Biochemist: What surface does this antibody Fv cover on ClpS, the ATP-dependent Clp protease adapter protein?

The target sequence: MSESITTLPKKSRRLKEEEEQKTKRQPPYNVILLNDDDHTFEYVIFMLQKLFGHPPERGMQMAKEVHTTGRVIVMTTALELAELKRDQIHAFGPDPLIDRCKGSMSATIEPAPI

The starting Fv: VH: QVQLQESGPGLVKPSETLSLTCTVSGFSVDNDAVHWVRQAPGKGLEWLGVIAPRGLTVYNTPFTSRLTISVDTSKNQFSLKLSSVTAADTAVYYCARLPVRGPGHWGQGTLVTVSS VL: EIVLTQSPDFQSVTPKEKVTITCRASQSVYDYLHWYQQKPDQSPKLLIKHASELASGIPSRFSGSGSGTDFTLTINSLEAEDAATYYCQQSYSSLRTFGQGTKLEIK

The predicted pose of the binder on its target:
């Protein structure tokens, strides 16, 4: 029988495995759309369908939420995909129907609460 | 030279679908929005809707359940379909580039009569 | 929906007179207000964009002014060819709207 001098054999190994699992798992990230007054509800619905596949009804709910609260979570996913989606929002372009609109909407990502 | 040309049947029966095309030249359908506007005989201009590059569409509120605007980029053509038509839909139909920038270009218009 | 109300609906005027047509918006459209001329059996033609900018090829007797909710189209020294219907149109909203129109006739 292999000898182990440690006084915490099974309990210590379990704690180490839990720490390694926590370190290997990244938390999910929220992709957050930020409000501005230079993009129409129609633009937001259209963009959310193209980038996230949200049906128009859900896109309208998100557009209303971002308008009234200043922000809305549009997706929760792994860090690399969240970064891609944020960058896609930033690259989507101006609202083509609004002359005063100069560029894309803004988005950010943040770790989701555990 | 920028041109827009409407085409389609001049007569449509009640309850059927009005279907028009707008053939464009002198600009790419990928670069600007195309609007549809109609005018009933002796009446004012009525904005129907718009399609912008990549397919963003907005319809005037009374038409949201009946109107479809689309684009075929391979043909440089825009399409309008208006379902369940009545005599009230009798009008001259225009496709246009409404001016946010540039000079504004309108098609010549096409009369569509809704009659049995 | 932004409602545009024009005044007057109709005006009969003598050549060489100054003509003023107004357009009032139900809410501010800033300077995103445009003016069109439509002669009988013709497509509309852009006259003024962004409240005051004369469109290419339009005679200088046409001018526009205003911002916010109150806009004016002015024709200095009316000519016979100016007999037409005039429309204002806003582009502040994605849902474009037109005024009801003002018909000018020449006496």
């Amino acid at each position: 029988m292999s000898e182990s001098i440690t006084t915490l054999p099974k309990k210590s190994r379990r704690l180490k495995e839990e720490e390694e699992q926590k370190t290997k798992r990244q938390p999910p990230y929220n992709v957050i759309l930020l409000n501005d007054d230079d993009h129409t509800f129609e633009y937001v619905i259209f963009m959310l369908q193209k980038l996230f596949g949200h049906p128009p009804e859900r896109g309208m709910q998100m557009a209303k939420e971002v308008h009234t609260t200043g922000r809305v979570i549009v997706m929760t996913t792994a860090l690399e995909l969240a970064e891609l989606k944020r960058d896609q929002i930033h690259a989507f372009g101006p609202d083509p129907l609004i002359d005063r609109c100069k560029g894309s909407m803004s988005a950010t990502i943040e770790p989701a609460p555990i | 030279q920028v041109q827009l040309q409407e085409s389609g049947p001049g007569l449509v029966k009640p309850s059927e679908t009005l279907s028009l095309t707008c053939t464009v030249s002198g600009f790419s359908v990928d670069n600007d929005a195309v609007h549809w506007v109609r005018q009933a005989p002796g009446k004012g201009l009525e904005w129907l809707g718009v399609i912008a590059p990549r397919g963003l569409t907005v319809y005037n509120t009374p038409f949201t359940s009946r109107l479809t605007i689309s684009v075929d980029t391979s043909k440089n053509q825009f399409s309008l379909k208006l379902s369940s038509v009545t005599a009230a839909d009798t009008a001259v139909y225009y496709c246009a580039r409404l001016p946010v920038r540039g000079p504004g270009h309108w098609g010549q218009g096409t009369l569509v009569t809704v009659s049995s | 929906e932004i409602v545009l109300t024009q005044s007057p609906d109709f005006q009969s005027v003598t050549p060489k007179e100054k003509v003023t047509i107004t357009c009032r918006a139900s809410q501010s459209v800033y300077d995103y207000l445009h003016w069109y001329q439509q002669k009988p059996d013709q497509s509309p033609k852009l006259l003024i964009k962004h409240a005051s900018e004369l469109a290419s090829g339009i005679p200088s007797r046409f001018s526009g002014s205003g911002s916010g909710t109150d806009f004016t189209l002015t024709i200095n020294s009316l000519e016979a060819e100016d007999a037409a219907t005039y429309y204002c149109q806003q582009s502040y909203s994605s849902l474009r709207t037109f005024g009801q129109g003002t018909k000018l006739e020449i006496k």

Structural biologist: It covers a helical patch containing Glu42, Tyr43, Phe46 and Phe92, and the loop from Pro96 to Arg100. All structures and outcomes here are computed, and none is measured. Binder residues are marked HC or LC for heavy or light chain, and numbering is sequential along each chain. Each trial is compared with the parent, the best design so far.

Biochemist: How does LC S91T+S94E fare?

Structural biologist: It is far inferior by the score, with no reliable placement on ClpS. LC Ser91 only grazes target Leu97, but LC Ser94 hydrogen-bonds to target Glu42, which a glutamate might repel.

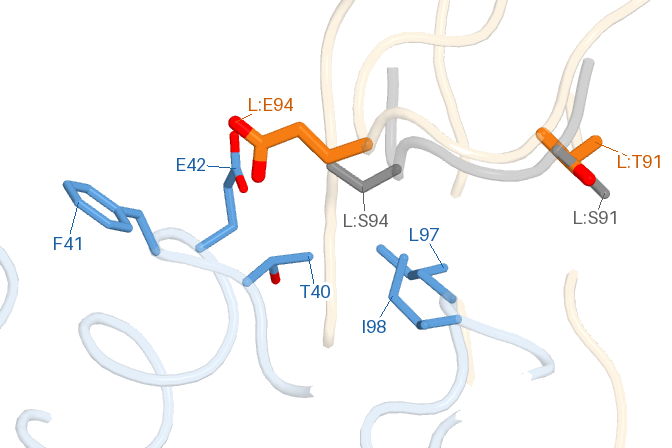
LC S91T+S94E overlaid on the parent's pose near target Glu42 and Leu97, with old side chains gray, new ones orange and target residues blue. Only one of the repeated predictions is pictured each time, with dashes for its possible hydrogen bonds; some don't hold up in repeat predictions, and the text doesn't count them.

Biochemist: And LC S94E+R96E?

Structural biologist: This is expected to hurt badly, and the binding mode becomes uncertain. LC Arg96 donates a hydrogen bond to the backbone of target Leu97. Glutamate cannot do that, and both mutations bring negative charge toward an acidic patch.

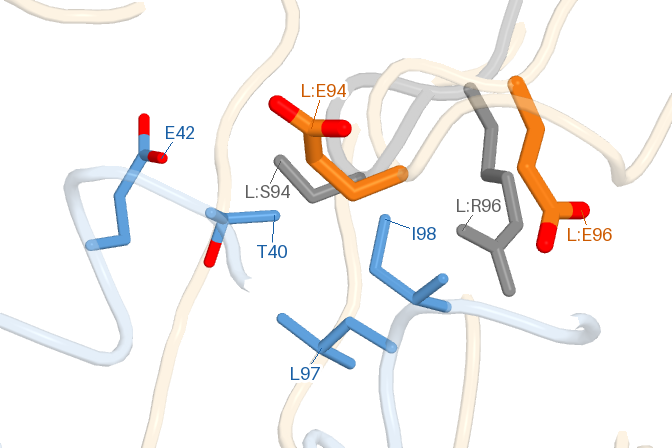
LC S94E+R96E near target Glu42 and Leu97.

Biochemist: What about LC Y32V+Y92V?

Structural biologist: By the score it is much inferior, with no dependable complex. Both tyrosines lie against target Arg100, and LC Tyr32 also meets target Asp99. Valines probably lack the reach to replace those rings.

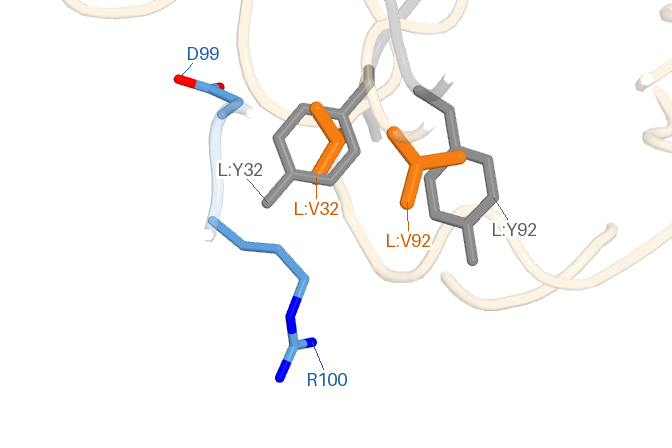
LC Y32V+Y92V beside target Asp99 and Arg100.

Biochemist: What does LC Y32A+S94L do?

Structural biologist: It is expected to hurt greatly, leaving the pose unresolved. Alanine removes the ring beside target Asp99 and Arg100, while leucine removes the hydroxyl that bonds to target Glu42. Either loss could matter.

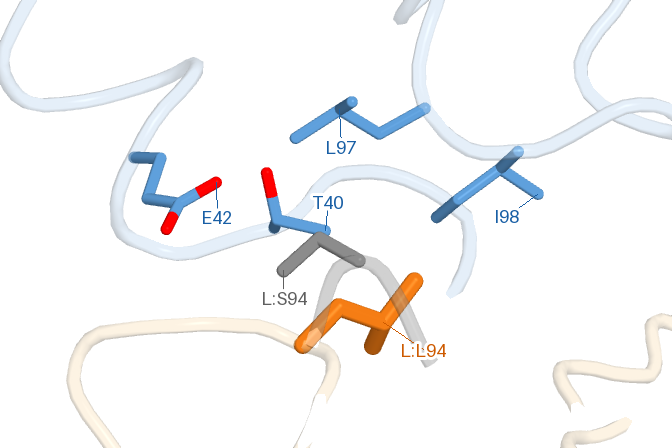
LC S94L near target Glu42 and Leu97.

Biochemist: And HC A52L + LC Y92R?

Structural biologist: That is far inferior by the score, and no convincing pose emerges. HC Ala52 sits against target Pro96, where leucine may be crowded, and the new arginine would face the like charge of target Arg100.

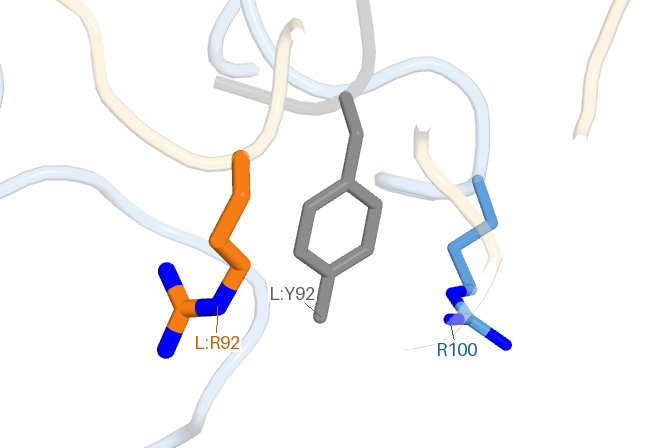
LC Y92R beside target Arg100.

Biochemist: How about HC G55W + LC Y32R?

Structural biologist: The pair is expected to hurt severely. Without a trustworthy complex I can only infer why: tryptophan adds great bulk where HC Gly55 skims target Phe46, and arginine again approaches target Arg100.

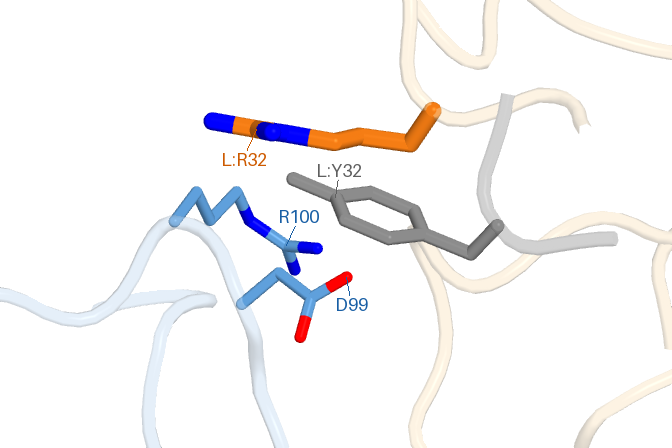
LC Y32R near target Asp99 and Arg100.

Biochemist: What happens with LC S91N+S94Y?

Structural biologist: It is inferior by the score. LC Tyr94 rests on target Thr40 and Glu42 but lacks serine's hydrogen bond and Leu97 contact, while LC Asn91 only brushes target Asp99. New bonds from HC Arg101 to the target loop's backbone apparently do not compensate.

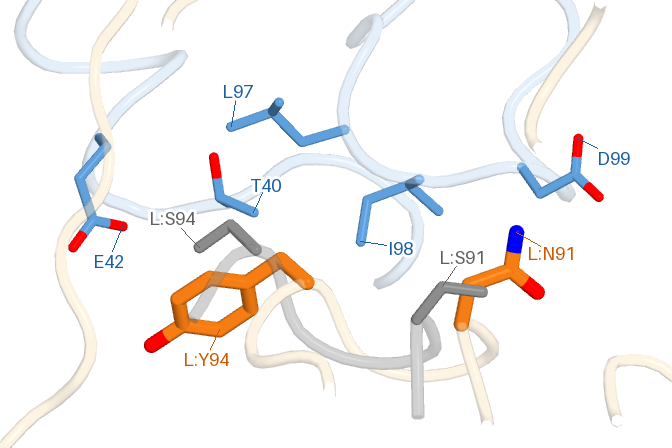
LC S91N+S94Y with target Thr40, Glu42, Leu97 and Asp99.

Biochemist: And HC L56M + LC S93G?

Structural biologist: The score is about level, so the parent stays. HC Met56 keeps target Tyr43, Phe46 and Leu97 but loses Glu42 and Pro96, and LC Gly93 makes no lasting contact. LC Tyr92 releases target Arg100 and LC Ser94 leaves target Leu97, perhaps offset by HC Arg101 bonding to the backbone of target Cys101.

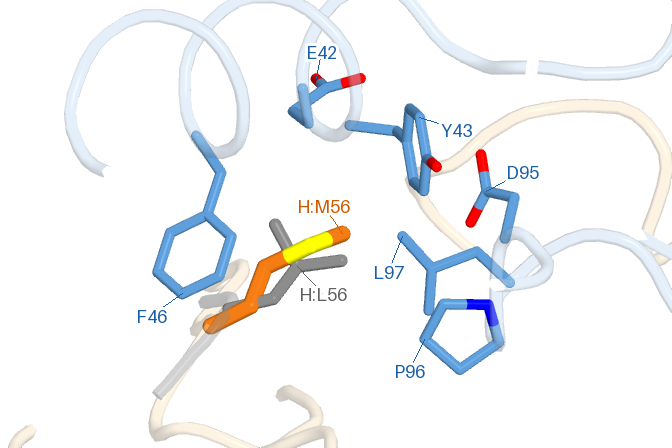
HC L56M among target Tyr43, Phe46 and Leu97.

Biochemist: What about HC A33K+L56M?

Structural biologist: It is expected to hurt a great deal, and the Fv has no reliable placement. Methionine is tolerated in the previous trial, so suspicion falls on lysine, a long, charged side chain near hydrophobic target Leu97.

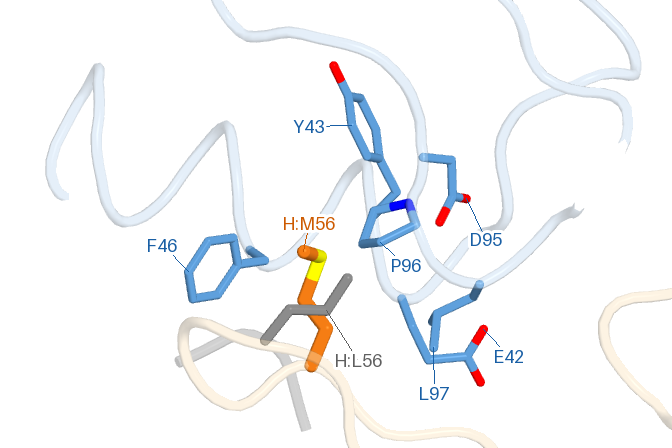
HC L56M near target Phe46, Pro96 and Leu97.

Biochemist: How does HC V58I + LC R96P compare?

Structural biologist: It comes out inferior by the score. HC Ile58 keeps valine's contacts with target Glu42 and Leu97, but LC Pro96 cannot bond to the Leu97 backbone, and LC Ser94 loses its bond to Glu42. Those losses seem to outweigh new target contacts from HC Arg101 and LC Ser91.

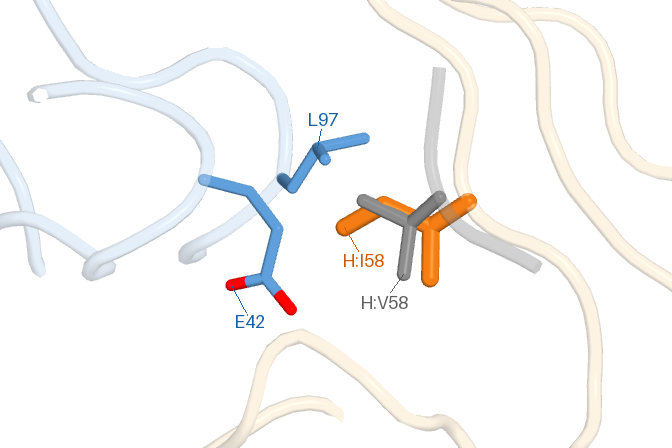
HC V58I beside target Glu42 and Leu97.

Biochemist: And HC G55S + LC Y92H?

Structural biologist: This is expected to hurt heavily, with no settled pose. Histidine may cover target Arg100 less well than tyrosine, or serine may alter the HC loop near target Phe46.

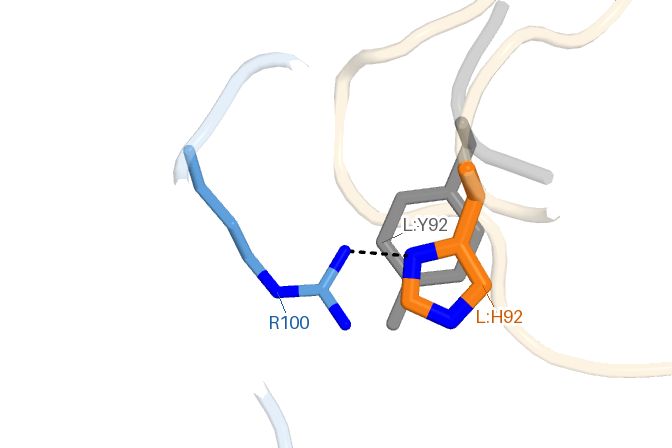
LC Y92H next to target Arg100.

Biochemist: What comes of HC G55E+L56F?

Structural biologist: It is far superior by the score and becomes the parent. HC Phe56 meets the same target residues as leucine: Glu42, Tyr43, Phe46, Pro96 and Leu97. HC Glu55, like glycine, only grazes Phe46. A ring may fill this largely hydrophobic site better, but the unchanged contacts neither explain the gain nor assign it to one mutation.

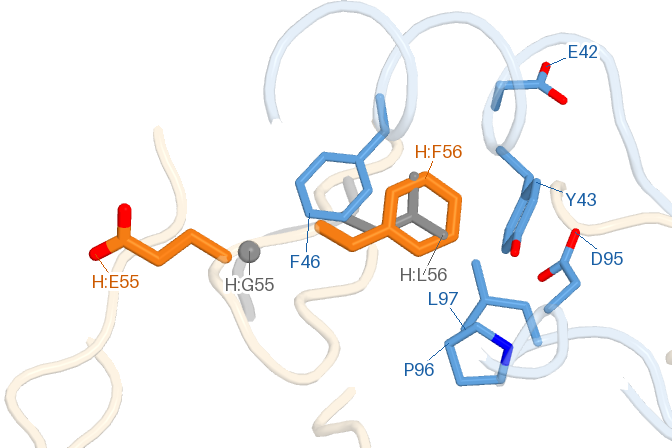
HC G55E+L56F with target Tyr43, Phe46, Pro96 and Leu97.

Biochemist: And HC P53I + LC S94W?

Structural biologist: Against the new parent it is much inferior by the score, with no credible pose. Tryptophan replaces the small hydroxyl partner of target Glu42, and losing proline may reshape the HC loop near target Phe46.

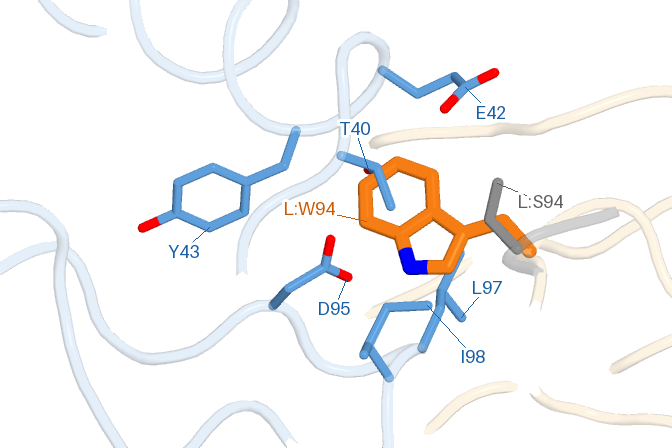
LC S94W overlaid on the parent's pose near target Thr40, Glu42 and Leu97.

Biochemist: What about HC F56L + LC R96K?

Structural biologist: It is expected to make little difference, and the parent is kept. LC Lys96 preserves the bond to the target Leu97 backbone. HC Leu56 loses target Glu42 and Tyr43, and HC Val50 leaves Leu97, while HC Pro53 gains target Pro96 and LC Ser94 gains target Thr40. The tie cautions against crediting phenylalanine alone for the earlier gain.

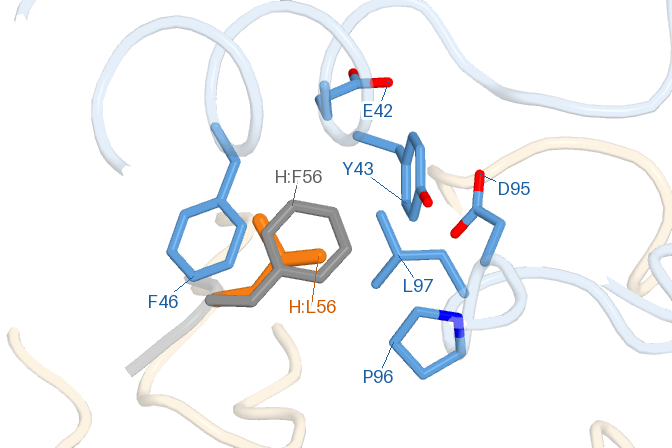
HC F56L among target Glu42, Tyr43, Phe46 and Leu97.

Biochemist: What does HC V58N + LC R96Y do?

Structural biologist: It is far inferior by the score, with no dependable pose. Asparagine puts a polar group where HC Val58 meets target Leu97, and tyrosine may not reproduce arginine's bond to that residue's backbone.

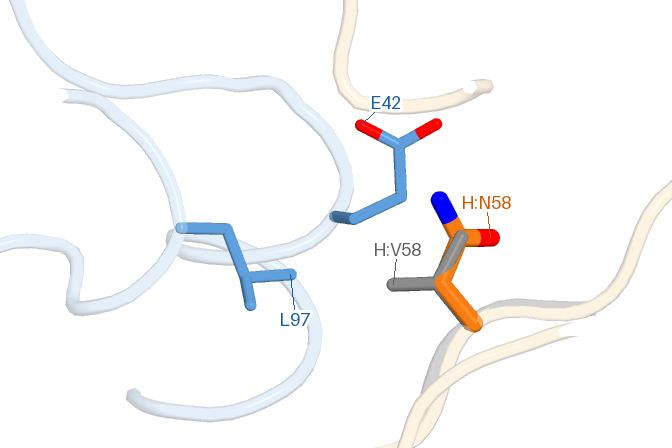
HC V58N overlaid on the parent's pose beside target Glu42 and Leu97.

Biochemist: How does HC A33L + LC S91E fare?

Structural biologist: It is expected to help, and both mutations carry forward. Where alanine scarcely reaches target Leu97, HC Leu33 presses against both Pro96 and Leu97. LC Glu91 has no stable target contact, LC Ser94 gains target Thr40, and LC Tyr32 eases off target Asp99. The added hydrophobic contact is a plausible cause, though it is not isolated.

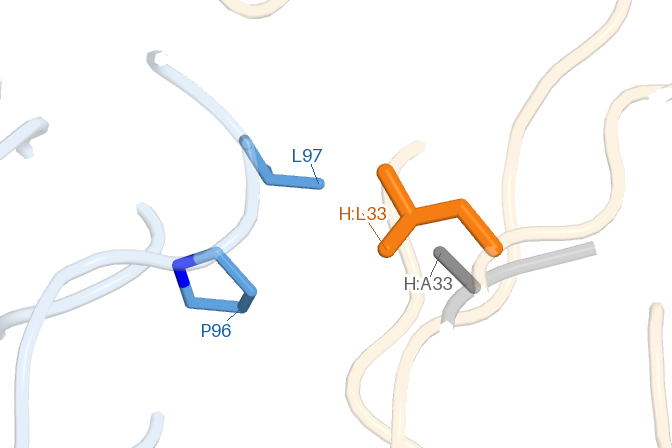
HC A33L beside target Pro96 and Leu97.

Biochemist: And LC Y32N+S93G?

Structural biologist: It is superior by the score and is kept. LC Asn32 only brushes target Asp99, and LC Gly93 skims target Thr40, Leu97 and Ile98. The benefit may be indirect: HC Arg101 gains a bond to the target Cys101 backbone and LC His50 gains one to Asp99, although LC Tyr92 loses its backbone bond to target Arg100.

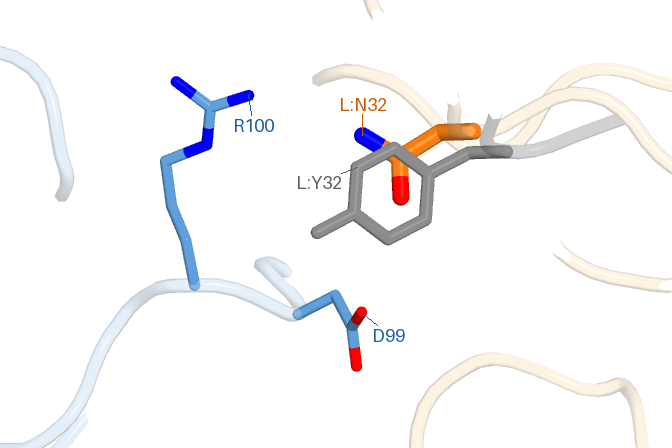
LC Y32N near target Asp99 and Arg100.

Biochemist: Which design is best overall?

Structural biologist: The one carrying HC A33L+G55E+L56F and LC Y32N+S91E+S93G. It is far superior to the start by the score, with a confidently predicted interface.

Its sequence: VH: QVQLQESGPGLVKPSETLSLTCTVSGFSVDNDLVHWVRQAPGKGLEWLGVIAPREFTVYNTPFTSRLTISVDTSKNQFSLKLSSVTAADTAVYYCARLPVRGPGHWGQGTLVTVSS VL: EIVLTQSPDFQSVTPKEKVTITCRASQSVYDNLHWYQQKPDQSPKLLIKHASELASGIPSRFSGSGSGTDFTLTINSLEAEDAATYYCQQEYGSLRTFGQGTKLEIK

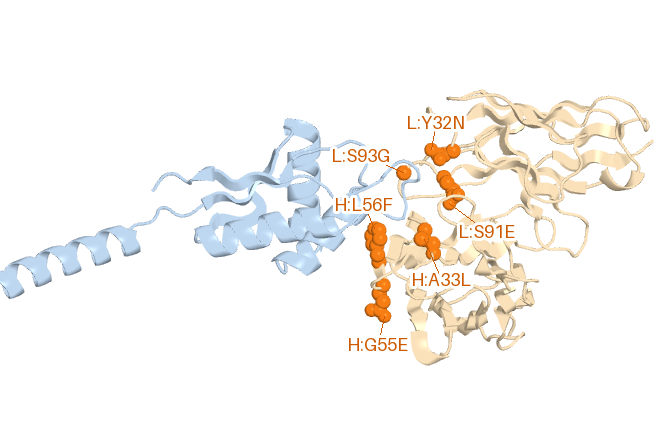
The final complex, with ClpS pale blue, the Fv pale orange and side chains that differ from the start as orange spheres.

Biochemist: What does this target want from a binder?

Structural biologist: The predictions favor hydrophobic side chains around target Pro96 and Leu97, supplied by HC Leu33, Val50, Ala52, Phe56 and Val58. They also favor long, positive donors to the target backbone: HC Arg54 to Phe92, HC Arg101 along the loop, and arginine or lysine at LC 96 to Leu97. LC Ser94 and His50 suit target Glu42 and Asp99, respectively. Although mutations come in pairs, the pattern argues against bulky or acidic residues at LC 94, losing the positive donor at LC 96, and charged or polar groups at HC 33 or 58.